The site on this tetratricopeptide repeat protein from Bacteroidota poses two chemical problems at once. Its helices present a long stretch of aromatic and aliphatic side chains, interrupted by polar groups, and beside it lies a cluster of arginines and lysines. A binder has to cover the greasy surface while accommodating the charges. All structures and binding changes here are a model's predictions, not observations.

The target sequence: MGTKIQEYMASFDLSRAFRQFQKAEKAFNNDQTDSAVNHLEKGLNLVAKSIDHISNAVDDAFENAAGKFEKGNEELQKSIDAFADGNDESAERHYEKALDLFDEALELVE

The starting design, a 63-residue minibinder: NKLKKYKRKGELTYRKYEIKLELVYLENYAEPESEEDIEDQKEDIKELEEELAEVEKELKELD

Here is the predicted structure of the unmutated complex.
């Protein structure tokens, strides 16, 4: 149950880490060594936060949102499968349900 | 070709809502620790908002 939410939080912090590593590369290319080292350190700290999400308790609202987001993705897959089978009406219904679930997930945490 | 476009529509839809969820995470849950972290966060938000606009544009073109 909490596994999928931990994956989202970890992925978001990993994305932040990669952006810091890109900034470090730019700083190195501009001979800004102190800035480059600072960005590398920030990137490594964000990687550590990404790993920590696997083992830590999470906010209940965000966990509930991730659960609904997961269900939305399941409906999206059903939509794609129905479309592949030629069931256009079913594909549209599953797609609309996916959008409703995504919207509900965002409402829980906004 | 028709199925390929539908799968792309699904991929972009998922990415659209994934970006929106990440924006909420950054704004409400990511807990920046310094003024520099806040500025880095603002840059991250800007990049995500730019990607969101591109995703929404492509979704509109697929319809």
């Amino acid at each position: 149950m909490g596994t999928k939410i931990q994956e989202y939080m970890a992925s978001f912090d990993l994305s932040r880490a990669f952006r810091q590593f890109q900034k470090a590369e730019k700083a190195f290319n501009n001979d800004q060594t102190d800035s480059a080292v600072n960005h590398l350190e920030k990137g490594l700290n964000l990687v550590a936060k990404s790993i920590d999400h696997i083992s830590n308790a999470v906010d209940d609202a965000f966990e509930n949102a991730a659960g609904k987001f997961e269900k939305g993705n399941e409906e999206l897959q059903k939509s794609i499968d129905a479309f592949a089978d030629g069931n256009d009406e079913s594909a549209e219904r599953h797609y609309e349900k996916a959008l409703d679930l995504f919207d509900e997930a965002l409402e829980l945490v906004e | 070709n028709k199925l390929k476009k539908y799968k792309r529509k699904g991929e972009l839809t998922y990415r659209k809502y994934e970006i929106k969820l990440e924006l909420v995470y950054l704004e409400n849950y990511a807990e920046p620790e310094s003024e520099e972290d806040i500025e880095d966060q603002k840059e991250d938000i800007k990049e995500l908002e730019e990607e969101l606009a591109e995703v929404e544009k492509e979704l509109k073109e697929l319809d």

The binder's first helix runs along the hydrophobic stretch, and its second turns acidic side chains toward the basic cluster. Each trial changes the reference, meaning the best design so far. Changed residues always belong to the binder.

## Trial 1

The changes are K7→I, A30→N and E43→R. K7 rests on target I80, the A30 backbone hydrogen-bonds to target K49, and E43 pairs with target K23. Computed against the reference, the result is strongly negative for binding. The model cannot place the variant reliably. Arginine facing a lysine is a plausible culprit, though nothing isolates it.

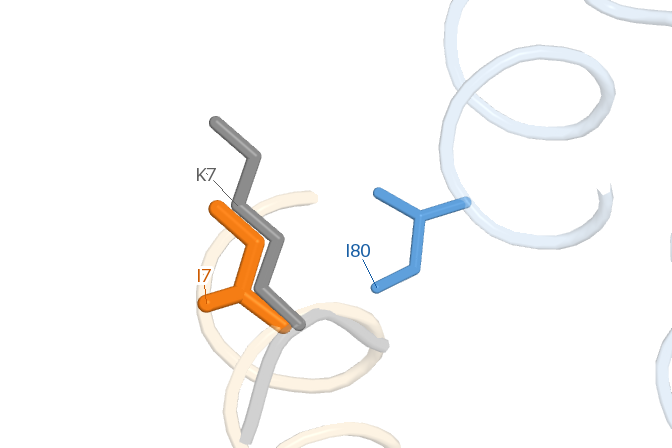
K7→I near target I80, overlaid on the earlier pose, with the old side chain gray, the new one orange and target residues blue. Only one of the repeated predictions is pictured each time, with dashes for its possible hydrogen bonds; only those that persist from model to model count as bonds in the text.

## Trial 2

Next come Y17→E, L26→P and E43→Q. Y17 lies among target F69, L99, F102 and L106 and hydrogen-bonds to target D103; L26 touches target R16, and E43 pairs with target K23. Predicted binding trails the reference badly, with no dependable binding mode. Glutamate probably suits neither the hydrophobic patch nor the aspartate, and proline may disrupt the helix.

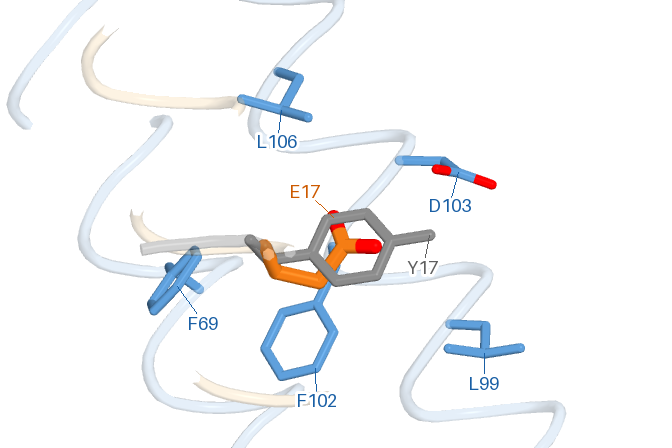
Y17→E overlaid on the earlier pose, with target F69, L99, F102, D103 and L106.

## Trial 3

This trial combines Y6→F, G10→N and L21→M. Y6 hydrogen-bonds to target S79 and lies against I80 and F83; G10 grazes target L76; L21 sits among target F12, F62, F69 and L106. The variant is predicted to underperform the reference. F6 keeps the packing but cannot make the hydrogen bond, N10 reaches target I80 and Y95, and M21 trades target F12 for V109. The lost hydroxyl and an amide on greasy surface may both cost something.

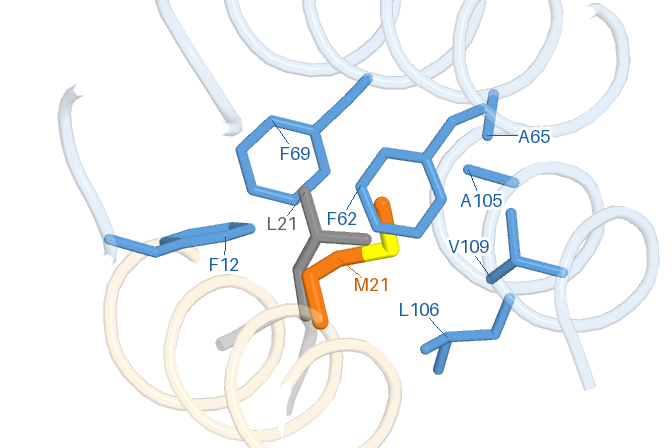
L21→M with target F12, F62, F69, L106 and V109.

## Trial 4

Here we have G10→V, Y25→R and N28→S. G10 and N28 only brush target L76 and V109, respectively. Y25 contacts target M9, F12, D13 and F62, hydrogen-bonding to D13 and H53. Together the changes enhance predicted affinity, and all three enter the reference.

V10 now sits against target L76 and I80, R25 keeps M9 and F62, and S28 has no lasting contact. Valine plausibly fills space that glycine left empty. The contacts do not explain any benefit from R25, which gives up the tyrosine's hydrogen bonds.

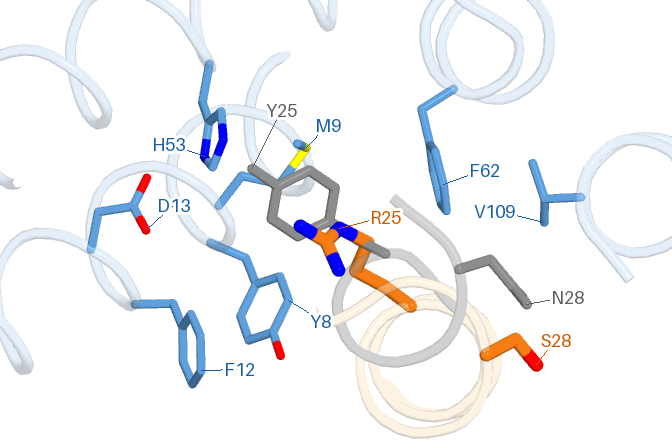
Y25→R and N28→S with target M9, F12, D13, H53, F62 and V109.

## Trial 5

The changes are E11→K, Y14→N and D44→M. In the new reference, Y14 touches target M1, F69, N73, L76 and F102, while E11 and D44 have no regular partner. The computed outcome is sharply negative for binding. N14 exchanges the ring's packing for a hydrogen bond to target N73, K11 stays unengaged, and M44 meets target R16. Binder Y29 also lets go of target F62 and V109. Removing two acids near a basic patch may matter, but the blame cannot be assigned.

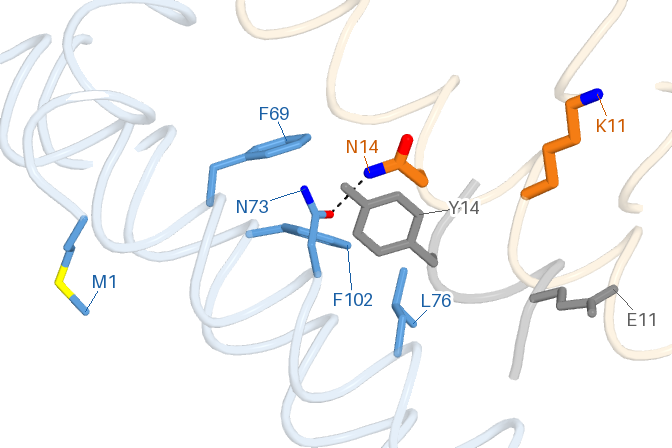
Y14→N and E11→K with target M1, F69, N73, L76 and F102.

## Trial 6

K9→M, Y14→D and Y17→L come together. K9 leans on target Y95, Y14 covers the patch around target F69 and L76, and Y17 the one around F102 and L106. Modelled binding falls far behind the reference, and no trustworthy pose emerges. Replacing both rings at once, one with a charge, probably undermines the middle of the interface.

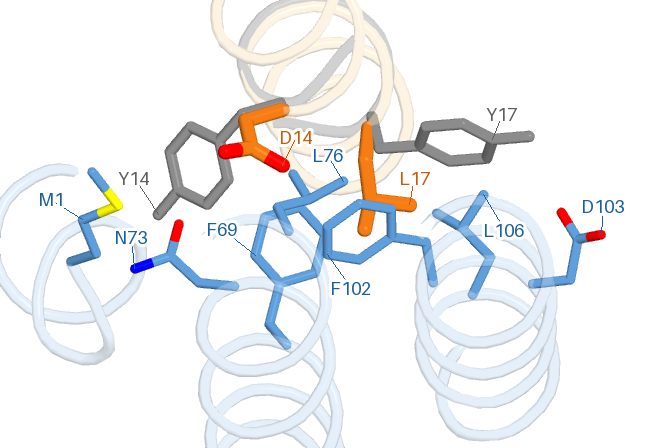
Y14→D and Y17→L overlaid on the earlier pose, with target F69, N73, L76, F102 and L106.

## Trial 7

Now the changes are E18→K, R25→S and E36→R. E18 touches target F69, R25 touches target M9 and F62, and E36 has no consistent contact. This binder is expected to do much worse than the reference. K18 still meets target F69, S25 contacts F12 and F62 but not M9, and R36 hydrogen-bonds to target N38. The modest contact changes explain little; two charge reversals near a basic surface may matter more.

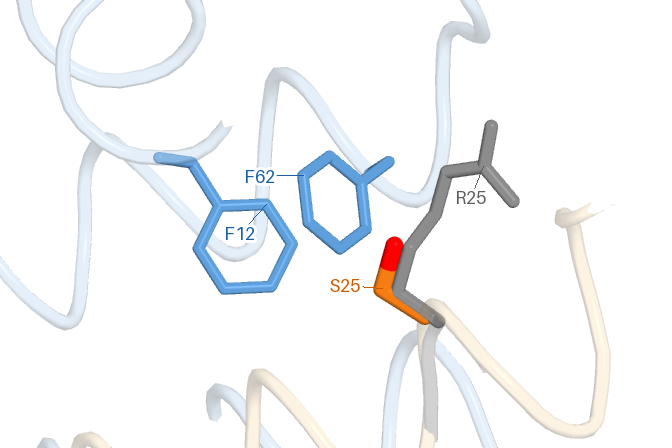
R25→S with target F12 and F62, the old binder overlaid on the new pose.

## Trial 8

This one brings Y17→H, K20→R and E31→Y. Y17 occupies the patch of target F69, L99, F102 and L106, K20 also touches L106, and loop residue E31 is free. The substitutions greatly reduce predicted affinity, leaving the complex poorly defined. Histidine, smaller and more polar, may be a poor stand-in for tyrosine here.

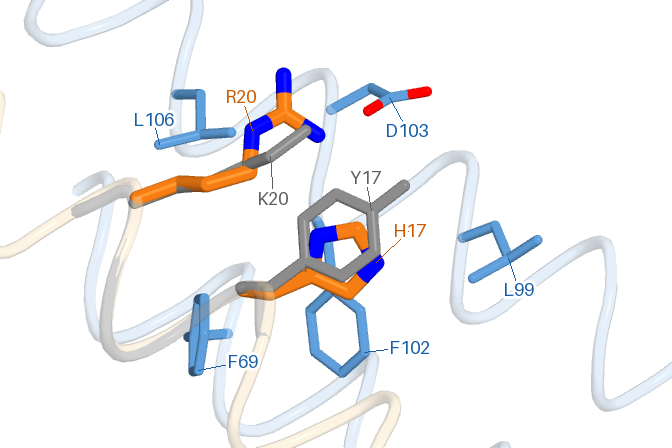
Y17→H and K20→R overlaid on the earlier pose, with target F69, L99, F102, D103 and L106.

## Trial 9

The changes are L3→V, R25→K and L26→I. L3 touches target A84, R25 lies along target M9 and F62, and L26 has no settled partner. Against the reference, the computed effect on binding is large and negative. V3 contacts target F83 and A84, K25 keeps only F62, and I26 finds F12. These contacts hardly account for the drop, though two β-branched residues could weaken the helix.

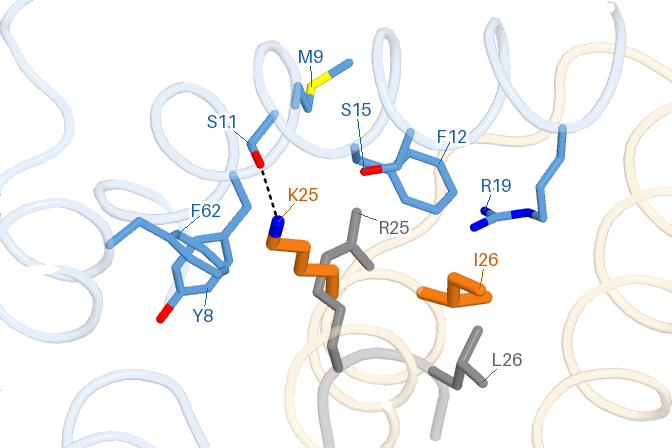
R25→K and L26→I with target M9, F12, R19 and F62.

## Trial 10

Here Y6→F joins V10→N and R25→Y. Y6 hydrogen-bonds to target S79, V10 covers target L76 and I80, and R25 touches target M9 and F62. Predicted binding lags far behind the reference. Y25 recovers its original hydrogen bonds to target D13 and H53, but F6 loses the bond to S79, and N10 leaves L76 for Y95 while keeping I80. The F6 and N10 pair also appears in trial 3, which makes it suspect.

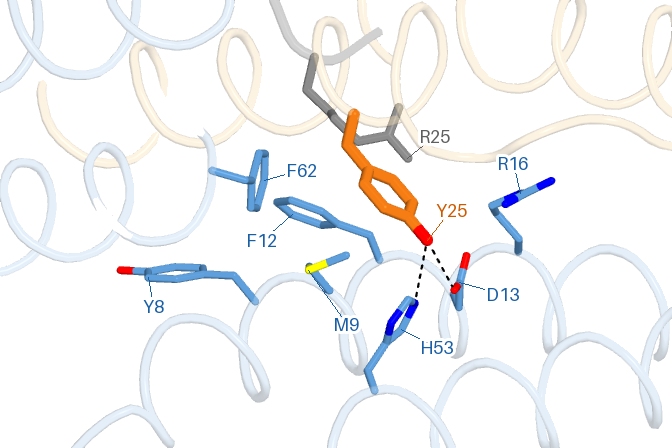
R25→Y with target M9, F12, D13, H53 and F62.

## Trial 11

Next are L3→Q, E33→D and D44→N. L3 touches target A84, E33 forms a salt bridge with target K49, and D44 is unpaired. In the model, this binder substantially underperforms the reference. The pose shifts: Q3 lies against target F83 and A84, neither D33 nor N44 holds a partner, and binder K7 leaves target I80. Aspartate may simply be too short to reach the lysine.

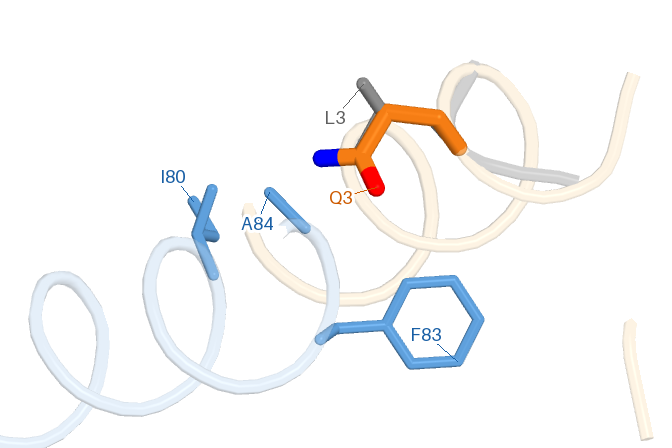
L3→Q with target I80, F83 and A84, the old binder overlaid on the new pose.

## Trial 12

The changes are V10→L, Y29→F and D40→Q. V10 sits on target L76 and I80; Y29 touches target F62 and V109 and hydrogen-bonds to the V109 backbone; D40 has no stable contact. Predicted affinity drops steeply, and the binder finds no convincing placement. Leucine may crowd valine's space, although the missing hydroxyl and charge are also candidates.

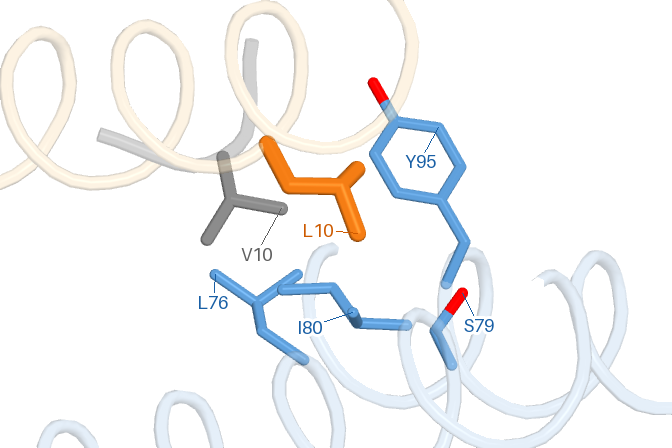
V10→L with target L76, S79, I80 and Y95.

## Trial 13

This trial combines Y14→N, D40→E and E47→D. Y14 touches target M1, F69, N73, L76 and F102, while neither acid has a steady partner. Computed against the reference, the result is positive for binding, and all three changes carry forward.

N14 touches target M1 and hydrogen-bonds to N73. E40 hydrogen-bonds to target Q20 and forms a salt bridge with K42, perhaps helped by its extra methylene, while D47 just grazes target R19. Binder Y6 gains a hydrogen bond to the target's A91 backbone. Since Y14→N also appears in trial 5, its companions seem decisive: here the acids are retained, and there two are removed.

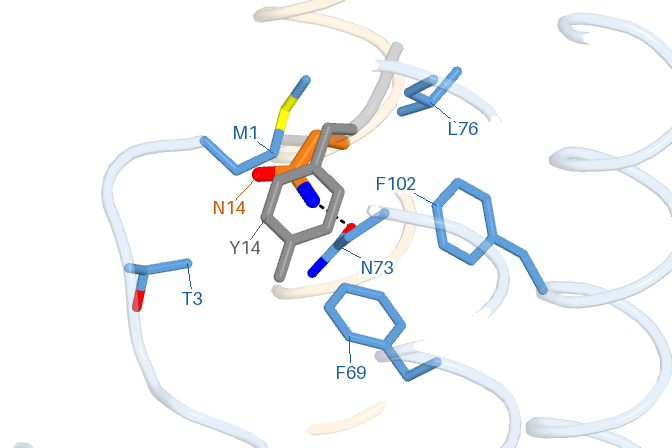
Y14→N with target M1, F69, N73, L76 and F102.

## Trial 14

Now come K7→Q, K9→F and E33→G. K7 lies against target I80, K9 against target Y95, and E33 pairs with target K49. Modelled binding is far weaker than for the reference, with no reliable arrangement of the chains. Glycine removes the salt bridge and may loosen the loop, but either lysine change could contribute.

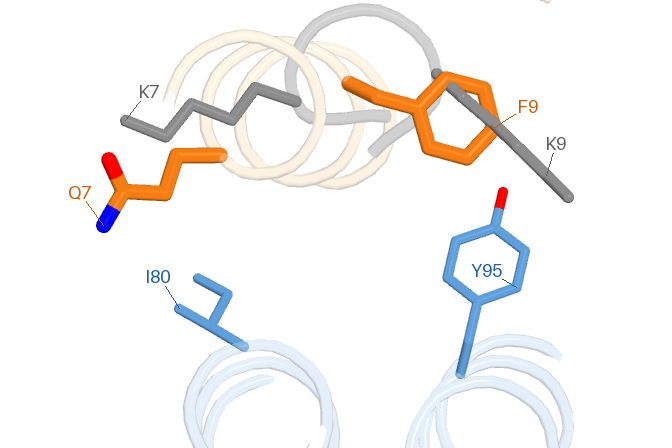
K7→Q and K9→F with target I80 and Y95.

## Trial 15

The changes are Y6→F, Y17→H and L48→I. Y6 hydrogen-bonds to target S79 and the A91 backbone; Y17 contacts target L99, F102 and L106 and hydrogen-bonds to D103; L48 touches target R19. The variant is predicted to fall well short of the reference, and its position is uncertain. Altering both tyrosines probably weakens two anchors together.

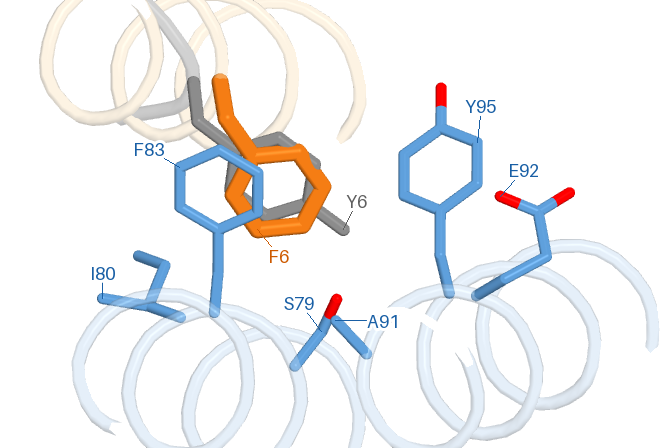
Y6→F overlaid on the earlier pose, with target S79, I80, F83 and A91.

## Trial 16

Here we have K7→R, K20→E and D44→N. K7 touches target I80, K20 touches target L106, and D44 now forms salt bridges with target R19 and K23. The substitutions markedly reduce computed affinity. R7 and E20 keep their neighbors, but N44 holds neither partner, and the pose shifts, costing binder Y6 its contacts with target I80 and A91. Neutralizing the aspartate is a likely contributor.

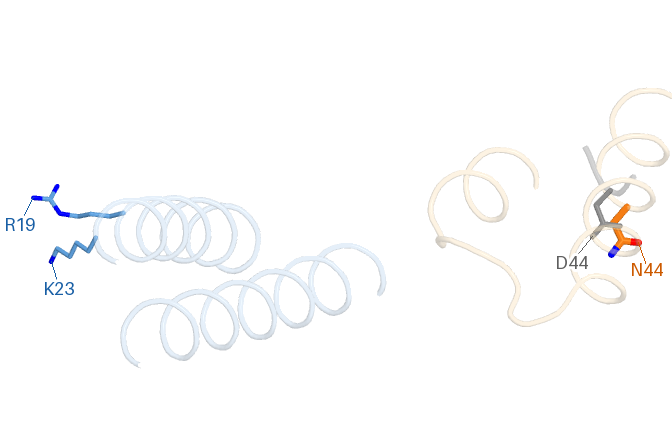
D44→N with target R19 and K23.

## Trial 17

Y17→F comes with E22→R and R25→Q. Y17 hydrogen-bonds to target D103; E22 touches target I5 and pairs with R19; R25 hydrogen-bonds to the backbone of target M9 and A10 and lies against F12 and F62. The computed outcome is heavily negative for binding, without a credible pose. Phenylalanine cannot bond to target D103, and R22 would face another arginine, so several losses probably compound.

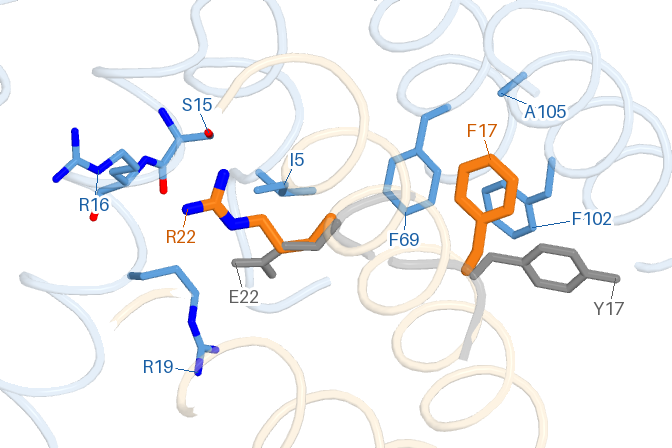
Y17→F and E22→R overlaid on the earlier pose, with target I5, R19, F69 and F102.

## Trial 18

The changes are K7→R, V10→P and R25→I. K7 touches target I80, V10 sits among target M1, L76 and I80, and R25 bonds to the target backbone at M9 and A10. Predicted binding trails the reference by a wide margin, and the model settles on no pose. Proline likely distorts the main binding helix, and isoleucine cannot supply arginine's hydrogen bonds.

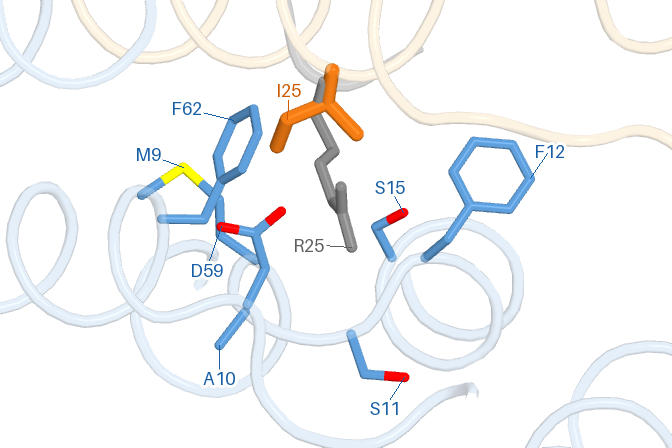
R25→I overlaid on the earlier pose, with target M9, A10, F12 and F62.

## Trial 19

This trial brings Y6→F, R25→L and E33→W. Y6 bonds to target S79 and A91, R25 to the backbone of target M9 and A10, and E33 pairs with target K49. This binder is expected to underperform the reference severely. In a shifted pose, F6 keeps its packing, L25 touches target M9 and F12, and W33 meets K42. All three lose their polar interactions, which nonpolar contact apparently does not replace.

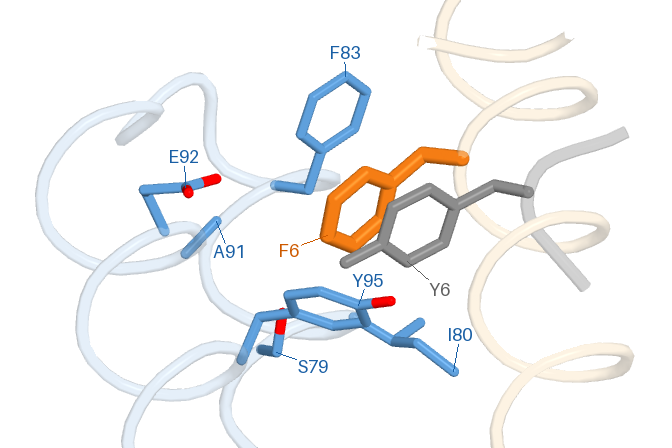
Y6→F with target S79, I80, F83 and A91.

## What the target wants

The best design is the one from trial 13, carrying G10→V, Y14→N, Y25→R, N28→S, D40→E and E47→D. Its predicted binding is far better than the starting design's, and its interface is modelled with confidence.

Its sequence: NKLKKYKRKVELTNRKYEIKLELVRLESYAEPESEEDIEEQKEDIKDLEEELAEVEKELKELD

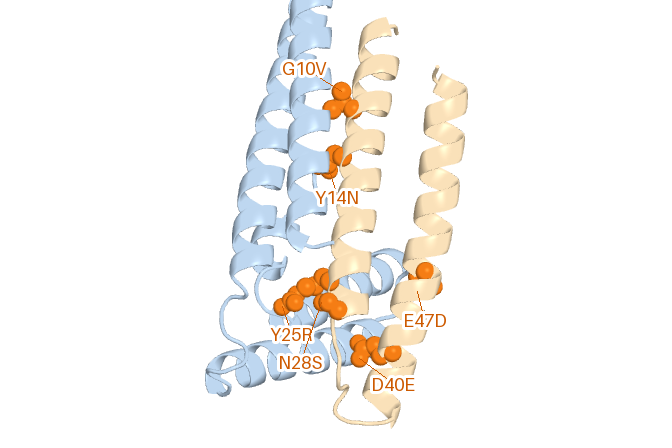
The final complex, with the target pale blue, the binder pale orange and side chains that differ from the start as orange spheres.

Because changes always come in threes, preferences at single positions remain inferences. The predictions favor a continuous nonpolar face on the first helix: binder L3 on target F83 and A84, a compact valine at 10 on target L76 and I80, and binder L21 and V24 across target M9, F62, F69, L106 and V109. The lysines at 7, 9 and 20 extend that face, presumably through their aliphatic stems.

Within it, the model favors side chains that both pack and hydrogen-bond. Binder Y6 reaches target S79 and A91, binder Y17 reaches target D103, and binder R25 lies by target F12 and F62 while bonding to the backbone. Every variant replacing one of these fares worse in prediction, even with a conservative substitute. Position 14 can manage with an asparagine directed at target N73.

Along the basic flank, the predictions favor acids with enough reach: binder E22 and D44 for target R19 and K23, E33 for target K49, D37 for target R16, and E36 and E40 for target K42. They argue against neutralizing or reversing these charges, putting proline in the first helix, or trading hydrogen-bonding side chains at 6, 17 and 25 for purely hydrophobic ones.